# Reading a nanobody interface on a beta-hydroxyacyl-ACP dehydratase

The surface this nanobody covers combines an exposed strand, an arginine-rich loop, a neighbouring aromatic loop and a small hydrophobic stretch of helix. It belongs to a beta-hydroxyacyl-ACP dehydratase from Micromonosporaceae, and the sequence may represent just one domain. Every structure and every verdict on binding here is a prediction from modelling, not a measurement.

Target: MTFASPLATPVTLLHSDGASVAARVRLDHGDPAFTGHYPGFPVLPGVLAVEYAGAALRAARPEGAWELRGIGNARFRRPIRPGDVLTIDLDLTEAGDGLAVRAKLATEDGPAADLRLDYADGRA

Starting nanobody: QVQLQESGGGLVQAGGSLRLSCAVSGISVSDYLMYWYRQAPGKQRELVAIIFQDDVAEYADSAKGRFTISRDNTKNTVYLQMDNLKPEDTAVYYCNAEQVLPNYWGQGTQVTVSS

Predicted structure:
Amino acid sequence: MTFASPLATPVTLLHSDGASVAARVRLDHGDPAFTGHYPGFPVLPGVLAVEYAGAALRAARPEGAWELRGIGNARFRRPIRPGDVLTIDLDLTEAGDGLAVRAKLATEDGPAADLRLDYADGRA
Amino acid sequence: QVQLQESGGGLVQAGGSLRLSCAVSGISVSDYLMYWYRQAPGKQRELVAIIFQDDVAEYADSAKGRFTISRDNTKNTVYLQMDNLKPEDTAVYYCNAEQVLPNYWGQGTQVTVSS
Repeated sequence: MTFASPLATPVTLLHSDGASVAARVRLDHGDPAFTGHYPGFPVLPGVLAVEYAGAALRAARPEGAWELRGIGNARFRRPIRPGDVLTIDLDLTEAGDGLAVRAKLATEDGPAADLRLDYADGRA
Repeated sequence: QVQLQESGGGLVQAGGSLRLSCAVSGISVSDYLMYWYRQAPGKQRELVAIIFQDDVAEYADSAKGRFTISRDNTKNTVYLQMDNLKPEDTAVYYCNAEQVLPNYWGQGTQVTVSS
């Protein structure tokens, strides 16, 4: 079953266990995420970096109805560009009745983003 | 209270140089994506330059090779060095600080380049 997604390309899940997730995606040069952001130097918008972290979580934990409840610290270290292979590594921590996620996004040029995200599971 | 204050604009002859400063208080420039935008009369605001937190810079095509964005974390200030200025660079220049959700703008500084 395929659901509509705001992301043009689904992530590929590489590894998942109870506390760690690894995924990747190649960002196509024609990806609409880069439209108008920005002419002459396309870079992935920060909100879509957050969406990719969520996509990795949902790929690893498809039984949950994960809803983003908060964005803590967000560090954007380097640009993420069309044609990059984006690697997504999540560290998952149970946090009360939700899930705290530390997401590290990287490209071939090295670390690109470090995000701290809080999710709730709607399965309750 | 977050404040971004641009300065360093003015009138300059074509081929000349200016350095714009964006003095920031209330947040640390090291924690934000820092941008320069410009808006010429009757035109839409356009992005000129961005500096990422690891000091990687990106530039619009119109600015490449002529403009340099930089940051001094000890002064909490972002700069735009503009060299070989052209009449087409005439605009109000704005500084902007962004994370995923927070987005802060300065008031702008006028740059006028005469032929």

Numbering runs sequentially along each chain rather than following an antibody scheme. Each round makes substitutions in the template, the best binder so far.

## Round 1

Would you expect Glu58 to Asn with Tyr59 to Leu to help this binder engage the target?

Result: No, they are predicted to hinder engagement. In CDR2, Asn58 still lies against target Phe41 but loses glutamate's salt bridge to Arg81. Position 59 only grazes Phe41 either way. The lost charge pair may matter, but the two effects cannot be separated.

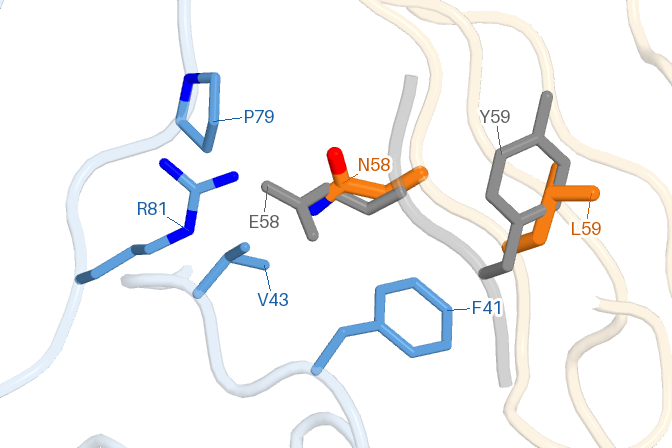
Glu58 to Asn and Tyr59 to Leu near target Phe41 and Arg81, with old side chains gray, new ones orange and target residues blue. Here and below, any dashes link polar atoms that lie close in one sampled model; the discussion ignores those that don't recur across predictions.

## Round 2

Does the variant with Gln53 to Ser and Glu58 to Leu show enhanced predicted affinity over the template?

Result: Yes, enhanced, and it becomes the template. In CDR2, Ser53 gives up packing on target Phe76 but keeps the hydrogen bonds to its backbone. Leu58 trades the Arg81 salt bridge for contact with Pro79 alongside Phe41, so that bridge is dispensable and a nonpolar side chain may suit these rings better. Elsewhere, binder Ala60 meets Phe41, and binder Gln99 hydrogen-bonds to Asn73 and the Ala74 backbone. Neither substitution can claim sole credit.

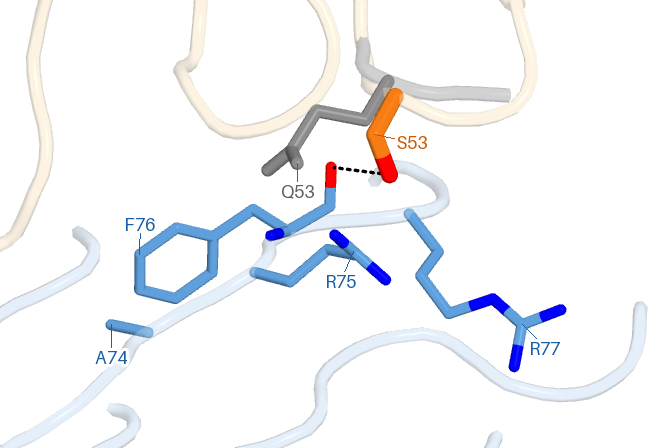
Gln53 to Ser beside target Arg75, Phe76 and Arg77.

## Round 3

What is your verdict on Ser53 to Gly with Leu58 to Lys: a help, a hindrance, or neither?

Result: A large predicted hindrance. No reliable binding pose emerges. Glycine may loosen the segment bonded to target Phe76, while lysine would replace the packing on Phe41 and Pro79 with a positive charge near Arg81.

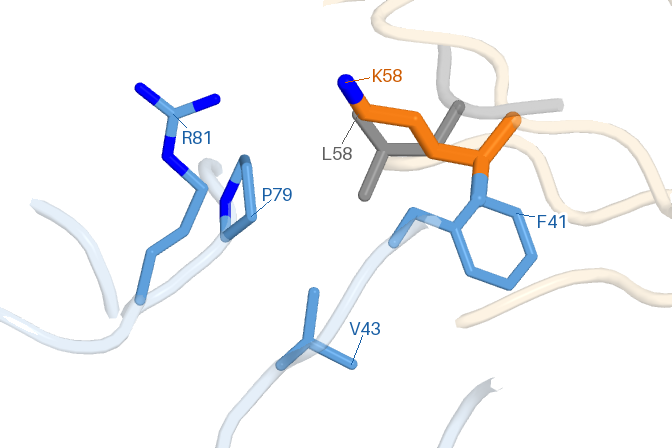
Leu58 to Lys near target Phe41, Pro79 and Arg81.

## Round 4

Claim: the Leu101 to Met variant and the template bind about equally. True or false?

Result: True, about equally in the prediction, so the template stands. Leu101 in CDR3 rests on target Ile71, whereas methionine finds no lasting contact. That packing apparently contributes little.

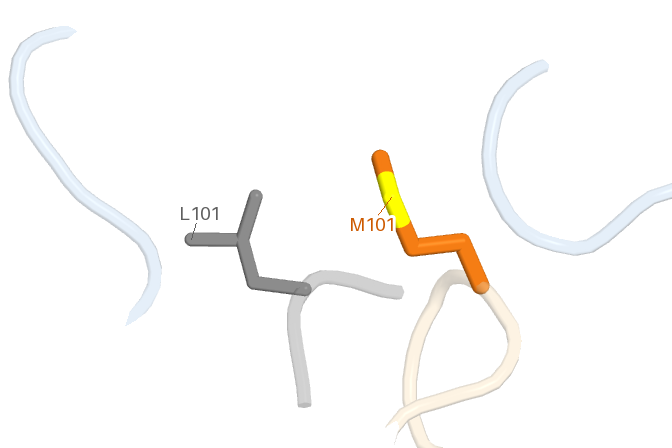
Leu101 to Met, with the old binder laid onto the new pose and no target residue close enough to draw.

## Round 5

Is the variant with Tyr35 to Lys and Leu101 to Met worth synthesizing for tighter binding?

Result: Yes, it is predicted to bind better and becomes the template. At CDR1 position 35, packing against target Tyr38 gives way to a hydrogen bond from lysine. Met101 only brushes Ile71, and binder Ile50 loses contact with Tyr38. Since the methionine alone was neutral, lysine probably drives the gain, perhaps by reaching Tyr38 with a flexible hydrogen-bond donor.

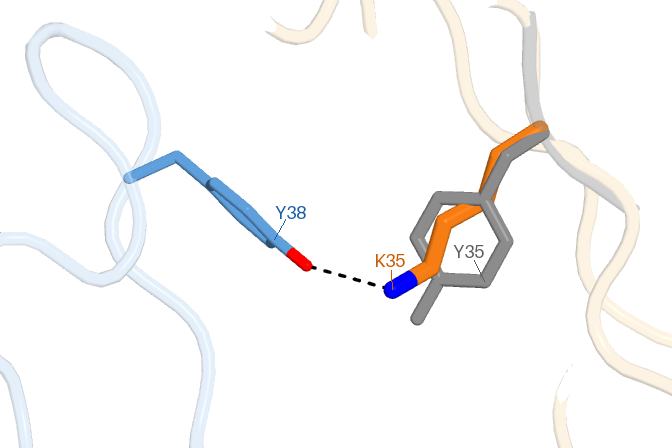
Tyr35 to Lys beside target Tyr38.

## Round 6

Would you expect Ser53 to Asp with Val100 to Asn to help engagement?

Result: No, they should hinder it severely. Asp53 gains a salt bridge to target Arg75 but loses one hydrogen bond to the Phe76 backbone. In CDR3, Val100 fills a hydrophobic patch of Val47, Val50, Ile71 and Phe76; asparagine bonds to the Val47 backbone but lets go of Val50 and Phe76. Burying an amide there plausibly costs more than the new bonds repay.

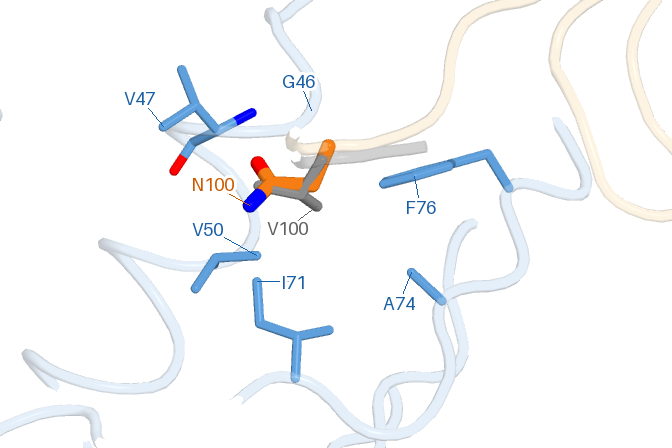
Val100 to Asn among target Val47, Val50, Ile71 and Phe76.

## Round 7

Does Val56 to Ile enhance predicted affinity?

Result: No, it is comparable, and valine stays. Both branched side chains sit against target Arg78 and Pro79 from CDR2, and the extra carbon finds no new partner.

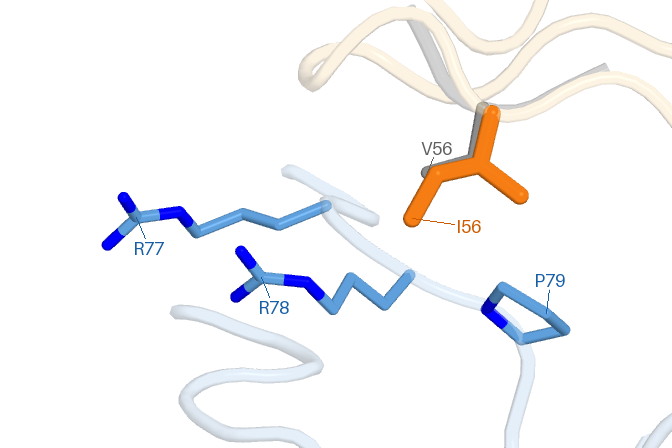
Val56 to Ile beside target Arg78 and Pro79.

## Round 8

Is Leu33 to Lys a help, a hindrance, or neither?

Result: Neither, really, by prediction, so leucine stays. Both residues lean on target Phe76 from CDR1. Lysine's hydrocarbon stem can presumably stand in for leucine.

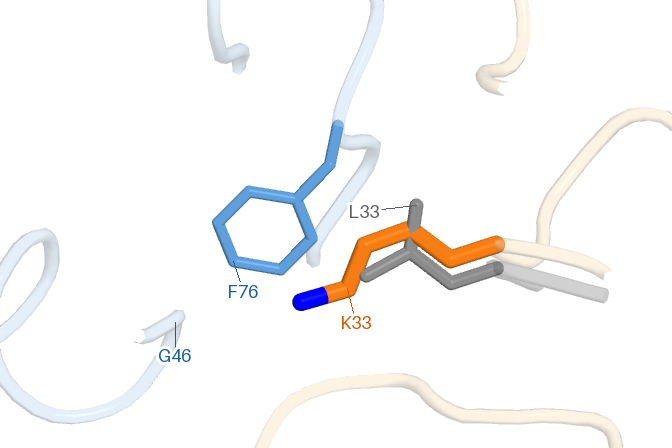
Leu33 to Lys near target Gly46 and Phe76.

## Round 9

Claim: Ser53 to Ala with Asp54 to Leu leaves binding about equal. True or false?

Result: False; the variant is predicted to bind worse. Ala53 loses serine's hydrogen bonds to target Arg75 and the Phe76 backbone, and Leu54, also in CDR2, loses the Arg77 salt bridge. The backbone-to-backbone bonds survive, and binder Ser30 gains a bond to Arg75, but this arginine-rich edge seems to prefer the polar pair.

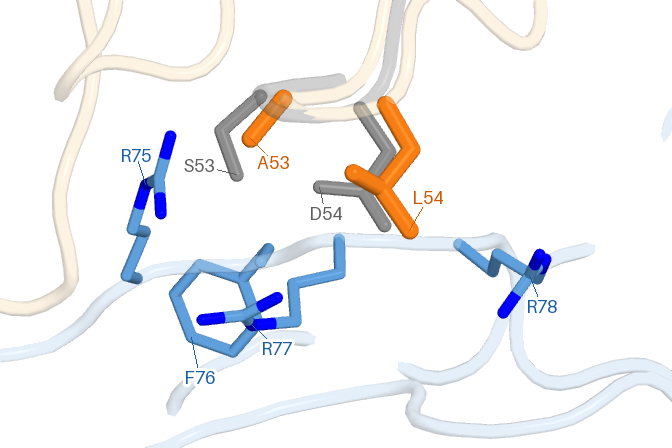
Ser53 to Ala and Asp54 to Leu along target Arg75 through Arg78.

## Round 10

Is the variant with Phe52 to Leu and Val56 to Thr worth synthesizing?

Result: No, it is predicted to bind far worse. The model cannot place it with confidence. In the template, the CDR2 ring of Phe52 spans target Phe76, Arg77, Arg78 and Pro79, and Val56 also covers the last two. Shrinking one and making the other polar may undermine this shared surface.

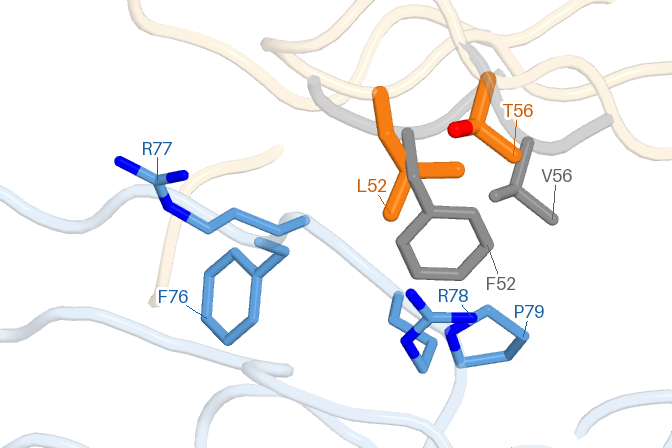
Phe52 to Leu and Val56 to Thr against target Phe76 through Pro79.

## Round 11

Would you expect Ser30 to Asn to help engagement?

Result: No, predicted engagement seems unaffected, and serine stays. Either small polar residue at this CDR1 position merely skims target Arg75.

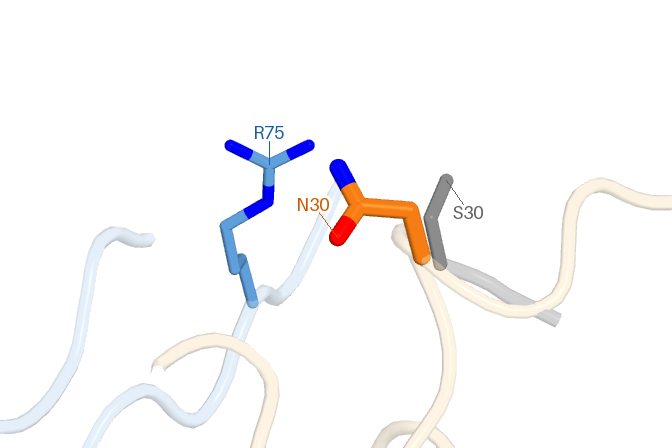
Ser30 to Asn near target Arg75.

## Round 12

Does Leu33 to Phe enhance predicted affinity?

Result: No, it is diminished. The ring keeps the contact with target Phe76, while binder Lys35 and Ile50 gain packing on Tyr38 and binder Glu98 bonds to His37. These additions do not explain the decline; a rigid ring may simply fit less comfortably than leucine or lysine.

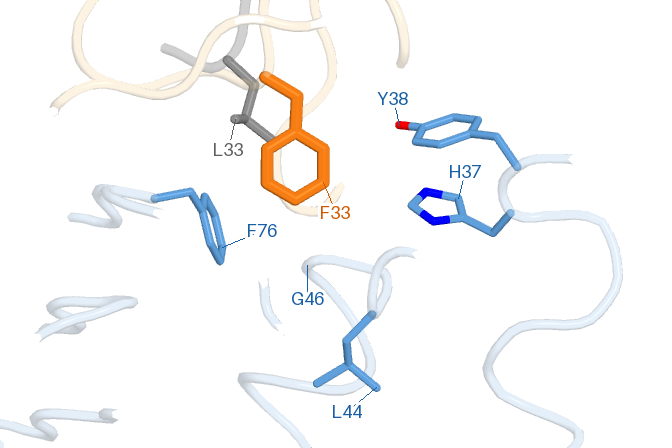
Leu33 to Phe near target His37, Tyr38 and Phe76.

## Round 13

How would you judge Phe52 to Val with Val100 to Leu: help, hindrance, or neither?

Result: A major hindrance in the model, which yields no dependable pose. Valine probably cannot span target Phe76 through Pro79 as the ring does, and leucine may crowd the patch around Val47 and Ile71. Either could be responsible.

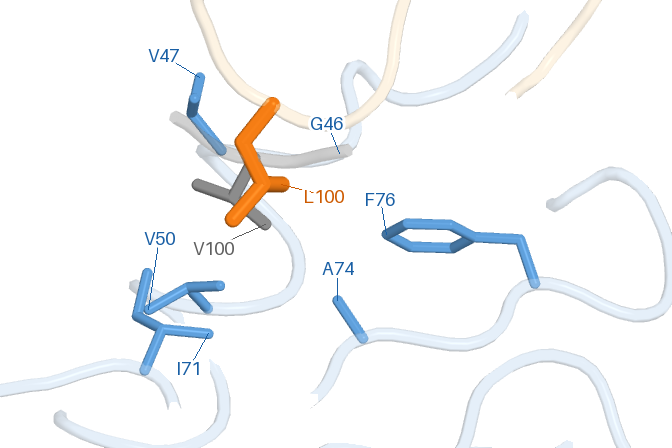
Val100 to Leu among target Val47, Val50, Ile71 and Phe76.

## Round 14

Claim: Leu33 to Gly with Tyr59 to Asn leaves binding about equal. True or false?

Result: False; predicted binding is worse. Without a side chain, position 33 loses its hold on target Phe76, a plausible cost. Asn59 remains as marginal to Phe41 as tyrosine, though an effect on the binder's own structure is possible.

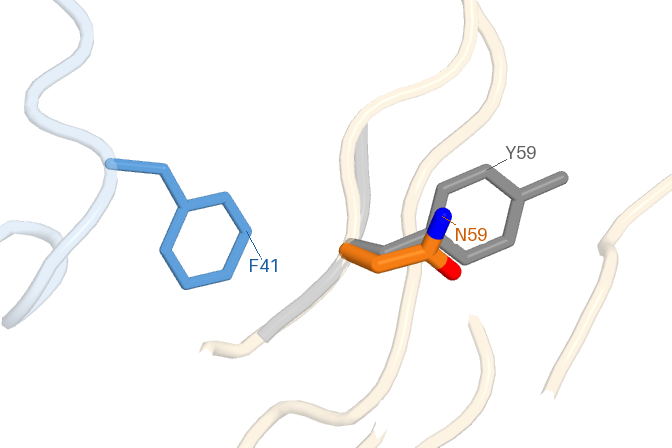
Tyr59 to Asn near target Phe41.

## Round 15

Is the Asp54 to Tyr variant worth synthesizing?

Result: No, it is expected to bind worse. Tyrosine keeps the backbone bond to target Arg77 and reaches Arg78 and Pro111, but replaces the Arg77 salt bridge with a neutral hydrogen bond. Binder Val56 also slips off Arg78. This lone substitution suggests that a compact acid serves better here than wider contact.

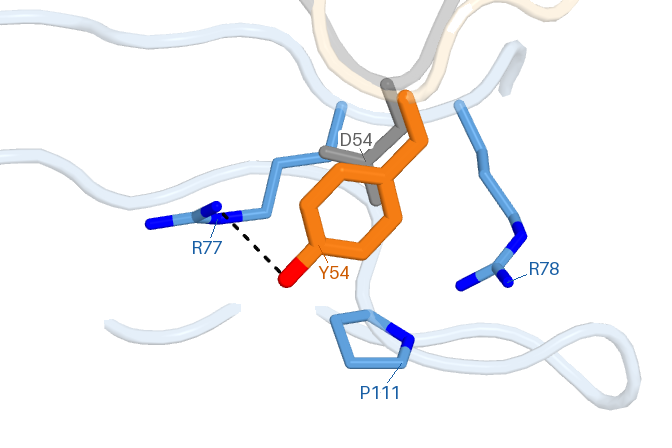
Asp54 to Tyr near target Arg77, Arg78 and Pro111.

## Round 16

Would you expect Ile50 to Asn with Phe52 to Ile to help engagement?

Result: No, they should hinder it greatly. No credible pose is found. Ile50 in CDR2 hardly reaches target Phe41, so suspicion falls on losing the ring that covers Phe76 through Pro79, although asparagine could also disturb the binder.

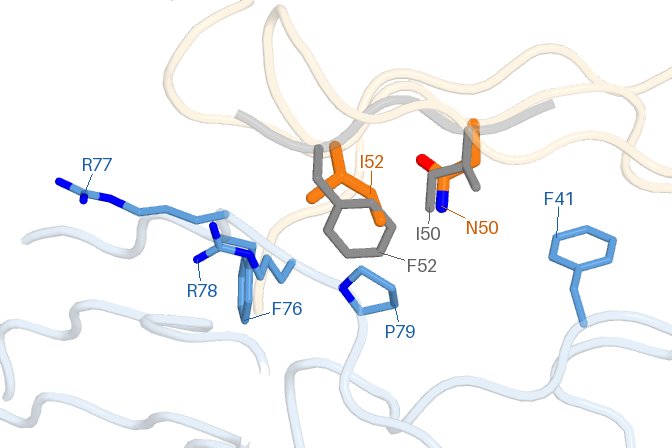
Phe52 to Ile and Ile50 to Asn near target Phe41 and Phe76 through Pro79.

## Round 17

Does Pro102 to Val enhance predicted affinity?

Result: Yes, enhanced, and this becomes the template. Neither residue holds a stable contact with the target, so contacts do not explain the gain. Removing proline's backbone constraint may let CDR3 settle more favorably.

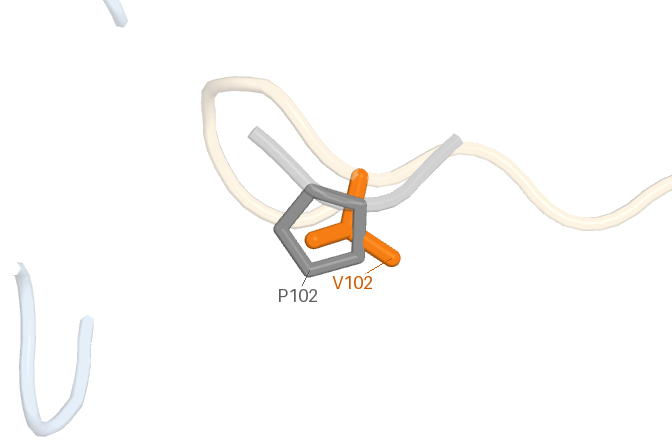
Pro102 to Val, with no target residue close enough to draw.

## Round 18

Are Ser53 to Gln and Asp54 to Glu a help, a hindrance, or neither?

Result: A predicted hindrance. The hydrogen bonds to target Phe76 and Arg77 persist, as does the salt bridge, and the side chains add packing on Phe76 and Arg78. No lost contact accounts for the result, but longer side chains may pay more to be held still.

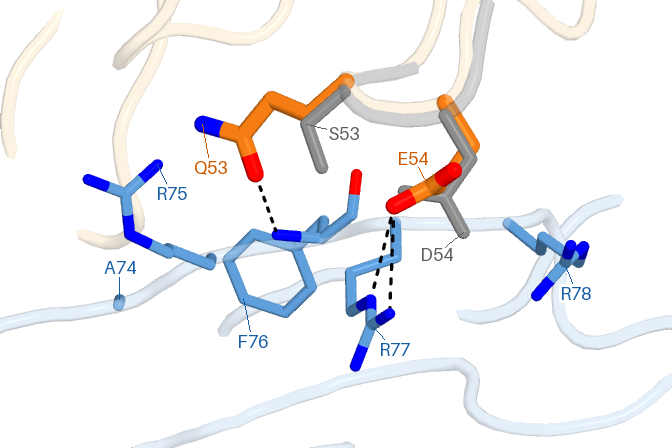
Ser53 to Gln and Asp54 to Glu along target Arg75 through Arg78.

## Round 19

Claim: Phe52 to Leu with Tyr59 to Gln leaves binding about equal. True or false?

Result: False; the variant is predicted to bind far worse. Leu52 still touches target Phe76 through Pro79, and Gln59, like tyrosine, scarcely meets Phe41. Unchanged partners leave the drop unexplained, though leucine may cover them less fully than a flat ring.

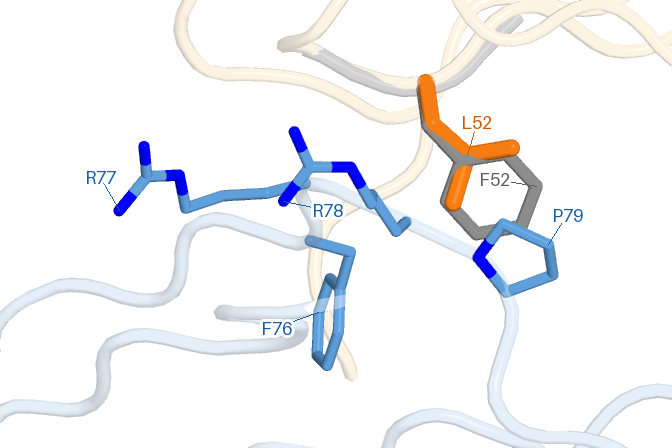
Phe52 to Leu against target Phe76 through Pro79.

## What this target wants

The best design comes from round 17 and carries Tyr35 to Lys, Gln53 to Ser, Glu58 to Leu, Leu101 to Met and Pro102 to Val. It is predicted to bind far better than the starting nanobody, with a confidently modelled interface.

Final nanobody: QVQLQESGGGLVQAGGSLRLSCAVSGISVSDYLMKWYRQAPGKQRELVAIIFSDDVALYADSAKGRFTISRDNTKNTVYLQMDNLKPEDTAVYYCNAEQVMVNYWGQGTQVTVSS

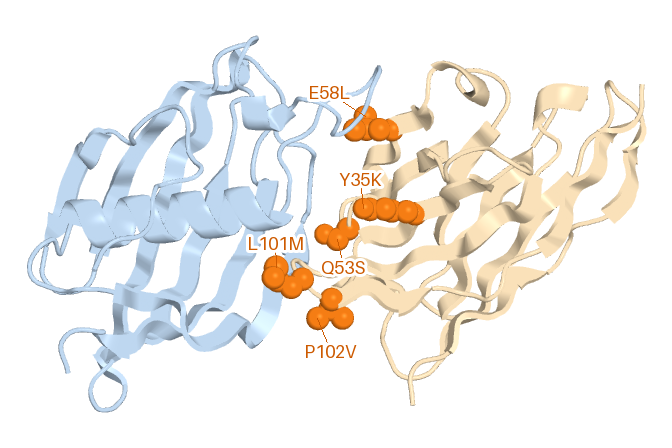
The final complex, with the target pale blue, the binder pale orange and side chains that differ from the start as orange spheres.

The predictions favor a CDR2 that pairs its backbone with target Phe76 and Arg77 through short polar residues: serine at 53 and aspartate at 54, the latter bridging to Arg77. Binder Asp31 adds a salt bridge to Arg75. They also favor Phe52 across Phe76 through Pro79; every replacement fares far worse, though always alongside another substitution.

Around that core, the models prefer nonpolar Leu58 on target Phe41 and Pro79, Lys35 bonding to Tyr38, and compact Val100 in the hydrophobic patch, with Gln99 bonding to Asn73 and Ala74. Valine outperforms proline at binder position 102, while positions 30, 33, 56 and 101 tolerate some substitution.

The predictions argue against a ring at binder position 33 and tyrosine at 54. Less certainly, because the evidence comes from paired substitutions, they discourage removing Phe52 or Tyr59, glycine at 33 or 53, lysine at 58, and a larger or polar residue at 100.